Engineer: The target is the flagellar FliJ protein from Nevskiaceae.

Target sequence: MNSRRLVPLQTLAETREDEAARRLAEVQRRHADQEARLAELRRYADEYAHAPAGPTAVLMLNRQAFLSRLRDAERFQLQAVEDARLAVEAERAAWLLKRRDVSVLDQLAACYRGREQRQDERREQRGADELALRRFVATQKDPIS

Starting minibinder sequence: MRELLDRVARAIDEMEGYLERLYPGNRESELFVKLSRFIYEFAEDFVDNGPEGNRPRIRAFIEWFLGYLEDFVAALREEERRQARQ

Backbone model:
């Protein structure tokens, strides 16, 4: 096998790495969106909990009833954030494996090119040595004999 | 569950109307409306993008939220009627 035969494999590996990078970026964006939503939920809930008491019993009872259940909504959002984080971890691991495949093929191709270069250099040296020998032999045919 | 979410959105709109009439400029009521709309957006995202195994739990949450909002709107409607009698 020579380095030229690796090019289709290198191209395929690079394509797979690019696809994995795009998936990783999408789950990273999703995770950031989920964290932002959790932060907004907590900010609004905290502001609502500390707002001055409403003017009537209807508003006061509503605040207490709703805040007692808001923890359930926060638990759902915390789970969504954790699920998104785990997806990021999974896609990052997948991307790193594809990146490693590209690196391995690049190293192998460099190895084959080095072998090919040394073989070419040896062929060139043998040709030059042979030509020098022929020239030396030819000059020996003109001795003062 | 899209139909339930549509009913939540309409309940929030009605609630906002009553709160603006009964308690104009009240910070507590404004914050509750904002929080309710955020909860709606959260529920919508979970329906669209959440794991399939969570559908019964999110449906139960949406049903609770809708019932809660409808009860609160009913209380606000009665309060408006009471104030009109005075």
């Amino acid at each position: 096998m020579n380095s030229r035969r690796l090019v289709p494999l290198q191209t395929l590996a690079e394509t797979r790495e690019d696809e994995a990078a795009r998936r990783l970026a999408e789950v990273q964006r999703r995770h950031a969106d989920q964290e932002a939503r959790l932060a907004e939920l907590r900010r609004y809930a905290d502001e609502y909990a500390h707002a001055p008491a409403g003017p009537t019993a209807v508003l006061m009872l509503n605040r207490q009833a709703f805040l007692s259940r808001l923890r359930d909504a926060e638990r759902f959002q915390l789970q969504a954030v954790e699920d998104a984080r785990l997806a990021v971890e999974a896609e990052r691991a997948a991307w790193l494996l594809k990146r490693r495949d590209v690196s391995v093929l690049d190293q192998l191709a460099a190895c084959y090119r080095g072998r090919e270069q040394r073989q070419d250099e040896r062929r060139e040296q043998r040709g030059a040595d042979e030509l020098a020998l022929r020239r030396f032999v030819a000059t020996q045919k003109d001795p003062i004999s | 569950m899209r139909e339930l979410l549509d009913r939540v959105a309409r309940a929030i709109d009605e609630m906002e109307g009553y709160l603006e009439r009964l308690y104009p400029g009240n910070r507590e009521s404004e914050l509750f409306v904002k929080l309710s709309r955020f909860i709606y957006e959260f529920a919508e995202d979970f329906v669209d993008n959440g794991p399939e195994g969570n559908r019964p739990r999110i449906r139960a949450f949406i049903e609770w939220f809708l019932g809660y909002l409808e009860d609160f709107v009913a209380a606000l409607r009665e309060e408006e009627r009471r104030q009109a009698r005075q």

All structures and effects on binding discussed here are computed predictions, not laboratory measurements.

The first step is E28N in the binder. What happens?

Analyst: Glu28, on the binder's second helix, lies against the target's Tyr48, hydrogen-bonds to its Gly54 backbone and forms a salt bridge with its Arg63. The substitution is expected to make little difference, so the start remains the working design. Asparagine gives up those interactions but touches Gly54 and bonds to the backbone of target Pro52, which may compensate.

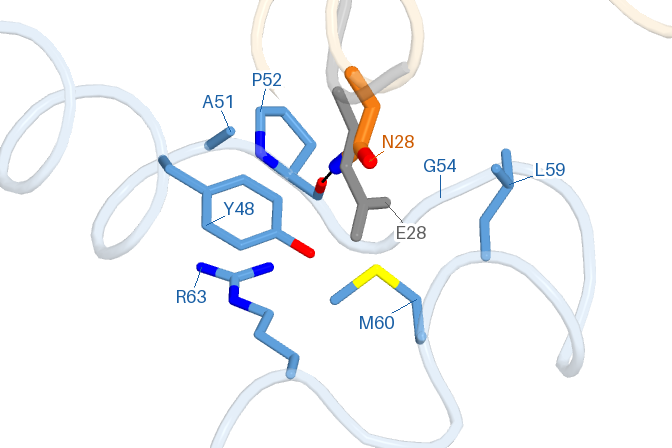
E28N, with the old side chain in gray, the new one in orange, and target residues including Tyr48, Pro52, Gly54 and Arg63 in blue. Here and below, any dashes link polar atoms that lie close in one sampled model; the text follows the consensus of the predictions, so the two can differ.

Engineer: What about L35E, F72W and E79T together?

Analyst: Binder Leu35 nestles against the target's Tyr48, Phe66 and Leu70. On the third helix, Phe72 meets target Val58 and Asn62, and Glu79 grazes target Thr56. This set is expected to hurt badly and is dropped. No reliable bound arrangement emerges, so the new contacts are unknown. Putting a charge into a hydrophobic patch at position 35 is a plausible cause, but the three effects cannot be separated.

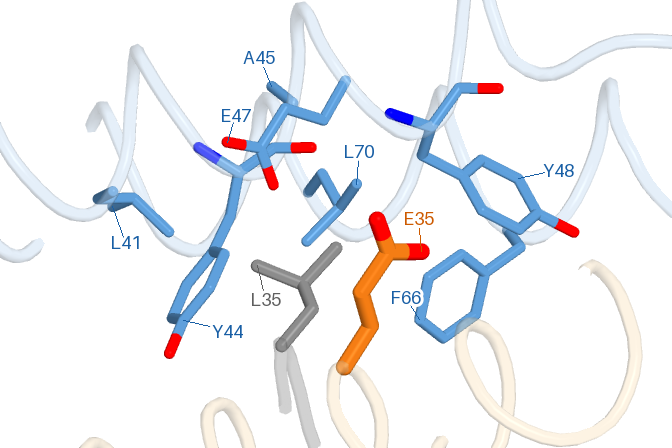
L35E beside the target's Tyr44, Tyr48, Phe66 and Leu70.

Engineer: How does F32Q fare?

Analyst: The binder's Phe32 rests on target Tyr48, Asn62 and Phe66. Replacing it is expected to help greatly, and F32Q enters the working design. Glutamine stays against Phe66 and hydrogen-bonds to Asn62. Binder Leu35, Ile39 and Phe46 gain contacts with target Ala45, Ala73 and Phe76 respectively, while the third helix loses some. A slimmer, more flexible side chain may let the second helix settle better than the rigid ring allows.

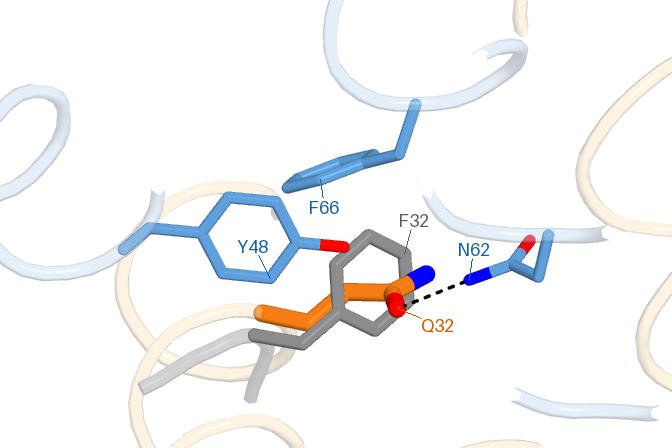
F32Q with target Tyr48, Asn62 and Phe66.

Engineer: Next come Q32V, R57Y and F72Q.

Analyst: Gln32 has the contacts just described, binder Arg57 lies on target Phe76 and bonds to Gln79, and binder Phe72 touches target Asn62. The combination is expected to hurt a great deal and is not kept. Valine reaches only target Tyr48, the new tyrosine finds no lasting partner, and Gln72 merely brushes target Val58. Binder Tyr23 also loses its hydrogen bond to target Thr56. The cost may come from contacts loosening at several places, and no single substitution can be blamed.

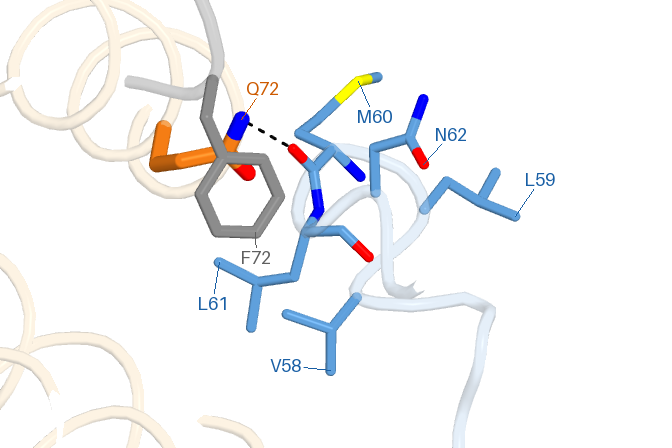
F72Q near the target's Val58, Leu59 and Asn62.

Engineer: And F38I, F42L and F46Q?

Analyst: These phenylalanines line the binder's second helix. Phe38 touches target Glu40 and Tyr44, Phe42 covers target Arg37, Leu41 and Gln77, and Phe46 meets target Phe76 and Gln79. Together the substitutions are expected to help, and all three join F32Q in the working design.

Ile38 keeps both partners and adds Leu41, Leu42 retains Arg37 and Gln77, and Gln46 stays on Phe76 while hydrogen-bonding to target Gln34. Elsewhere, binder Asn54 gains a bond to target Asp83, though binder Asp45 loses its salt bridge to Arg37. Smaller side chains may fit this partly polar surface better, but the credit belongs to the group.

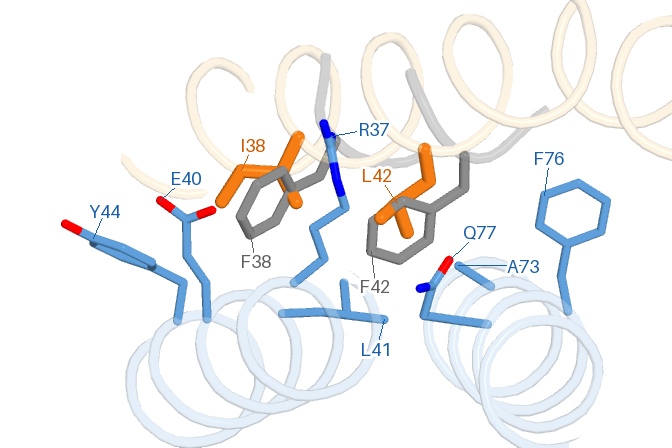
F42L and F38I against target Arg37, Glu40, Leu41, Tyr44 and Gln77.

Engineer: What does I38K do?

Analyst: Binder Ile38 sits against the target's Glu40, Leu41 and Tyr44. Predicted binding hardly moves, so isoleucine stays. Lysine forms a salt bridge with Glu40 but leaves the other two, apparently an even trade of packing for charge pairing.

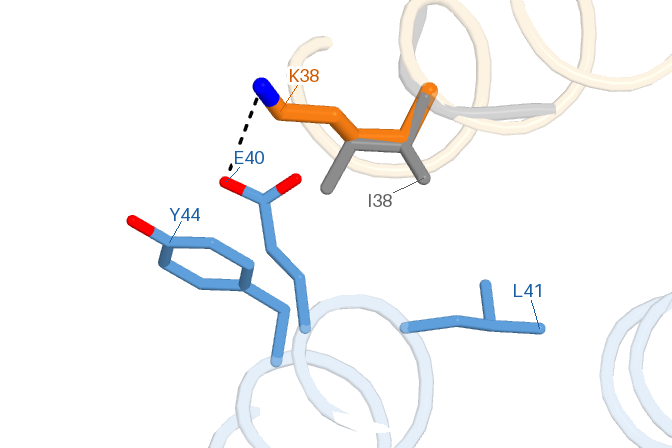
I38K facing the target's Glu40, Leu41 and Tyr44.

Engineer: Suppose the binder takes R27P, L31M and W64T.

Analyst: Arg27 pairs with target Glu47, Leu31 lies on target Glu47 and Tyr48, and Trp64 leans on target Arg69 and Asp72. The expected effect is neutral, and none is carried forward. Proline loses the salt bridge, methionine extends to target Ala51, and threonine keeps only Arg69. Gains and losses may cancel, or each may simply be small.

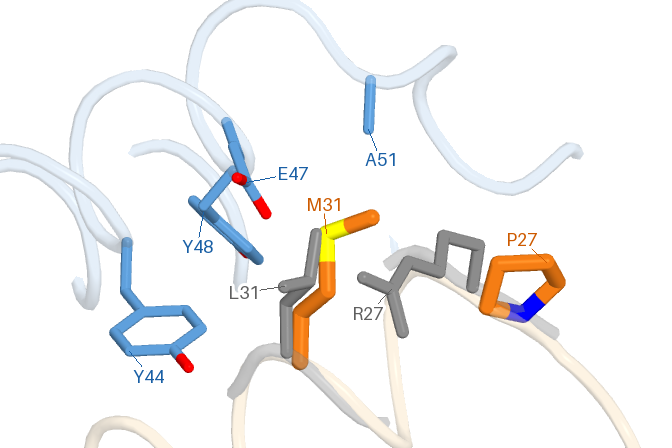
L31M and R27P alongside target Glu47, Tyr48 and Ala51.

Engineer: How about I38M, W64D and Y68F?

Analyst: Binder Ile38 contacts target Glu40, Leu41 and Tyr44, and Trp64 contacts target Arg69 and Asp72. Binder Tyr68 hydrogen-bonds to target Asn62 while resting on Ala65, Phe66 and Arg69. This step is expected neither to help nor to hurt, leaving the working design unchanged. Methionine keeps isoleucine's partners, and phenylalanine keeps the ring contacts without the hydrogen bond. Aspartate forms a salt bridge with Arg69, perhaps offset by repulsion from Asp72.

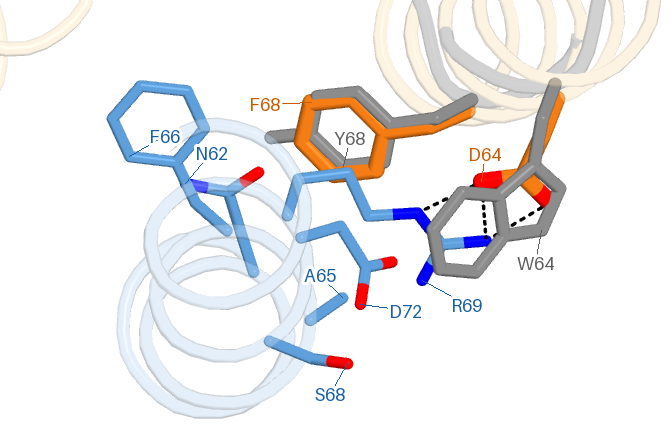
Y68F and W64D with the target's Asn62, Phe66, Arg69 and Asp72.

Engineer: And W64T on its own?

Analyst: That removes the binder's large ring from target Arg69 and Asp72. No appreciable change is expected, and Trp64 is retained. Threonine still touches Arg69, which binder Phe65 now reaches too. The tryptophan's bulk therefore seems dispensable.

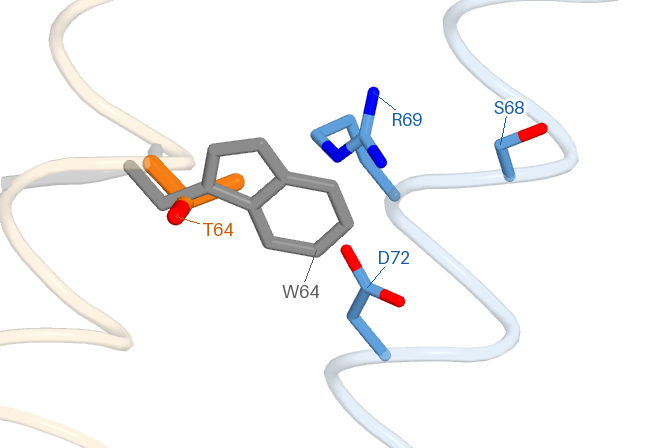
W64T next to target Ser68, Arg69 and Asp72.

Engineer: What is the prediction for L35R?

Analyst: In the working design, Leu35 is surrounded by the target's Tyr44, Ala45, Tyr48, Phe66 and Leu70. Arginine is expected to hurt, so leucine stays. The new side chain keeps most of those neighbours, bonds to the Tyr44 backbone and pairs with target Glu47. However, binder Arg27 loses its own bridge to Glu47, and binder Glu28 loses some packing. The likely lesson is that new polar bonds do not repay the cost of taking a charge out of water and into a hydrophobic site.

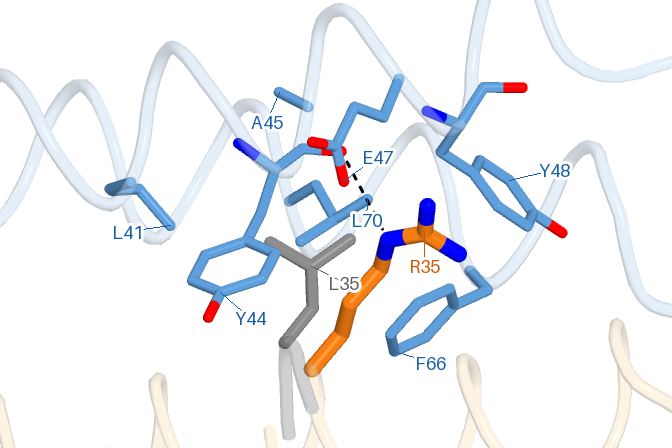
L35R among the target's Tyr44, Glu47, Tyr48, Phe66 and Leu70.

Engineer: What follows from N49S?

Analyst: Binder Asn49 only skims target Arg30. Binding is expected to stay about level, and the substitution is not adopted. Serine is just as loosely engaged. Binder Asp45 regains its bridge to target Arg37 while binder Gln46 loses its bond to target Gln34, possibly balancing out.

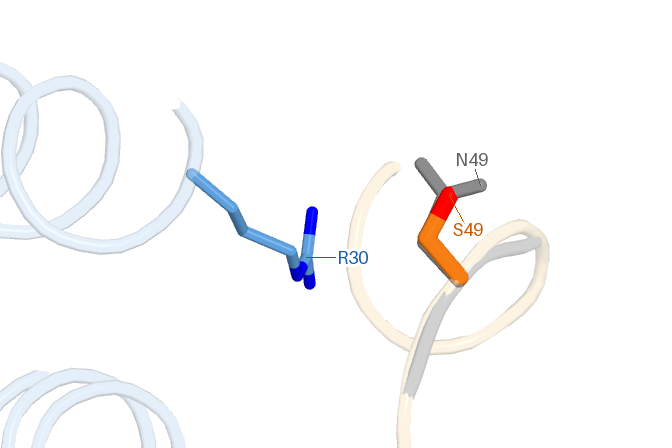
N49S near target Arg30.

Engineer: How does L31Y compare?

Analyst: The binder's Leu31 lies across target Glu47 and Tyr48. Tyrosine is expected to do about as well, so the working design keeps leucine. The ring adds contacts with target Tyr44 and Ala51 and hydrogen-bonds to Glu47, but binder Arg27 loses its salt bridge there. Touching more of the target need not help when an existing interaction gives way.

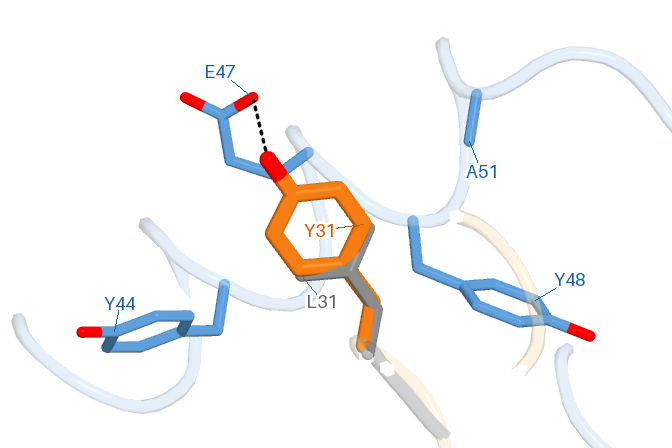
L31Y against the target's Tyr44, Glu47, Tyr48 and Ala51.

Engineer: And K34H?

Analyst: Binder Lys34 leans on target Tyr44. The prediction is essentially unchanged, and lysine remains. Histidine makes the same contact, which suggests that lysine's full positive charge is not needed here.

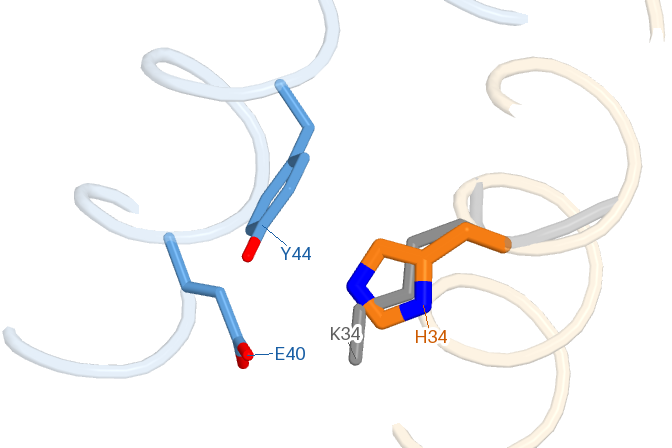
K34H with target Glu40 and Tyr44.

Engineer: The next step combines L42M, P51A and N54R.

Analyst: Binder Leu42 touches target Arg37 and Gln77. Pro51, in a binder loop, brushes target Asp83, to which binder Asn54 hydrogen-bonds. Neither help nor harm is expected, and the set is left out. Methionine adds target Leu41 and Ala73, alanine has no stable contact, and arginine pairs with Asp83 while lying on target Gln79. Binder Asp45 and Gln46 each lose an interaction, which may offset those gains.

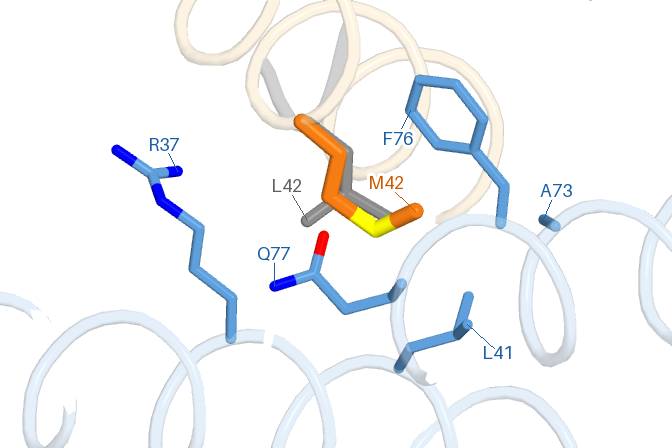
L42M amid the target's Arg37, Leu41, Ala73 and Gln77.

Engineer: What about G50S, W64N and Y68F?

Analyst: Binder Gly50 grazes target Arg30, Trp64 rests on target Arg69 and Asp72, and Tyr68 bonds to target Asn62 with its ring on Ala65, Phe66 and Arg69. These are expected to leave binding much as it is, so the working design stands. Serine makes no persistent contact, asparagine hydrogen-bonds to Asp72, and phenylalanine preserves the ring's packing. The Tyr68 hydroxyl again looks optional, though both times it is removed alongside other substitutions.

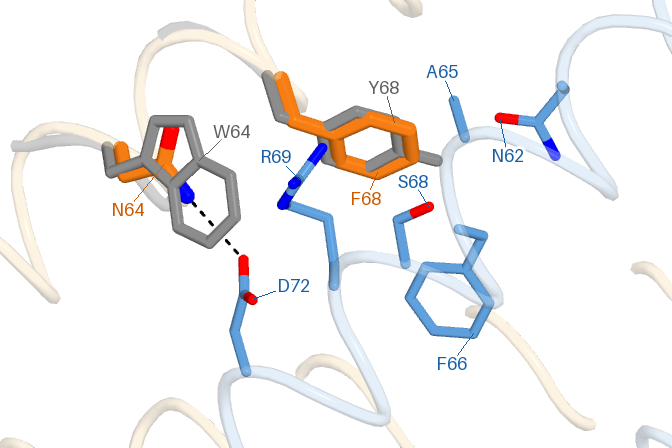
Y68F and W64N beside target Asn62, Phe66, Arg69 and Asp72.

Engineer: How do G17E, N26S and W64T turn out?

Analyst: Gly17, on the binder's first helix, has no regular target partner. Binder Asn26 lightly touches target Gly54, Pro55 and Leu59, and Trp64 covers target Arg69 and Asp72. The expected result is a tie, and nothing is carried forward. Neither Glu17 nor Ser26 engages the target, while Thr64 keeps Arg69 as it does alone. The first two positions probably lie too far out to matter much.

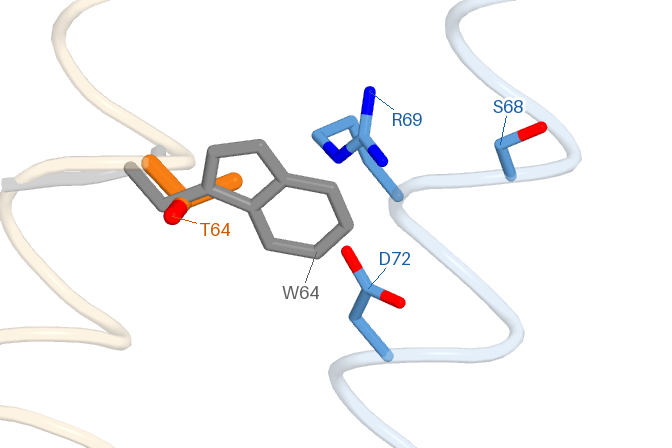
W64T and the target's Ser68, Arg69 and Asp72.

Engineer: What happens with N49H?

Analyst: Binder Asn49 makes only glancing contact with target Arg30. Histidine is expected to have no real effect and is not kept. It sits more fully against Arg30, and binder Asp45 recovers its salt bridge to target Arg37. The contacts do not explain why this brings no benefit.

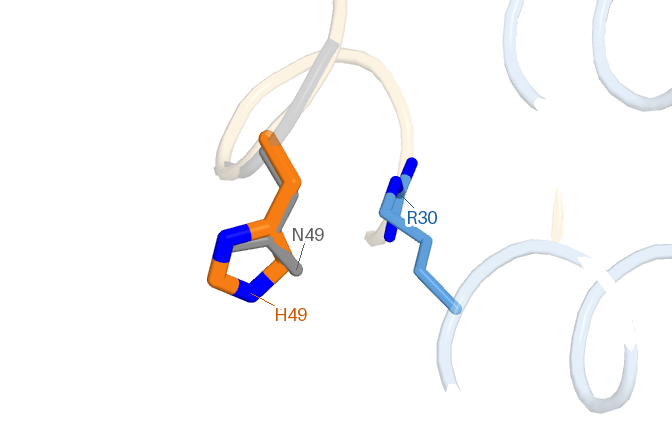
N49H beside target Arg30.

Engineer: And Q32M?

Analyst: Binder Gln32 hydrogen-bonds to target Asn62 and touches Phe66. Methionine is expected to serve about equally well, so glutamine stays. The hydrogen bond goes, but methionine holds Phe66 and adds target Tyr48. The earlier gain over phenylalanine may thus owe more to a flexible, unbranched shape than to that bond.

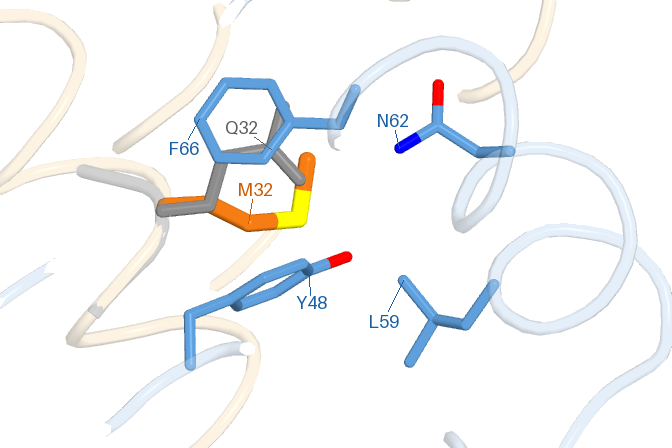
Q32M with the target's Tyr48, Leu59, Asn62 and Phe66.

Engineer: Which design comes out best overall?

Analyst: The working design with F32Q, F38I, F42L and F46Q. It is predicted to bind far better than the start, with a confidently modelled interface.

Final sequence: MRELLDRVARAIDEMEGYLERLYPGNRESELQVKLSRIIYELAEDQVDNGPEGNRPRIRAFIEWFLGYLEDFVAALREEERRQARQ

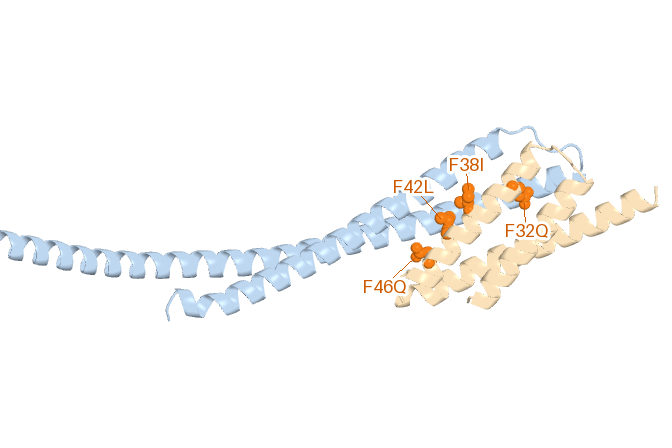
The whole final complex, with the target in pale blue, the binder in pale orange and the side chains that differ from the start as orange spheres.

Engineer: So what does this target want from a binder?

Analyst: The predictions favor a hydrophobic centre, with leucine at binder position 35 against the target's Tyr44, Tyr48, Phe66 and Leu70. Beside it, position 32 does best with a flexible, unbranched side chain such as glutamine or methionine. Further along that helix, Ile38, Leu42 and Gln46 are favored as a group over three phenylalanines.

On the binder's third helix, Phe61 covers target Ala73 and Phe76, although no step tests it, and a tyrosine or phenylalanine ring at 68 lies on target Phe66. Around this centre, binder Arg27, Glu28 and Asp45 pair with target Glu47, Arg63 and Arg30 respectively. Binder positions 28, 31, 34, 38, 49 and 64 each tolerate a single substitution, but extra contacts there bring no predicted gain.

The predictions argue against a charge at 35 and against phenylalanine at 32. They also disfavor Q32V, R57Y and F72Q in combination. Overall, they reward side chains that fit the central patch more than added salt bridges or hydrogen bonds around its edge.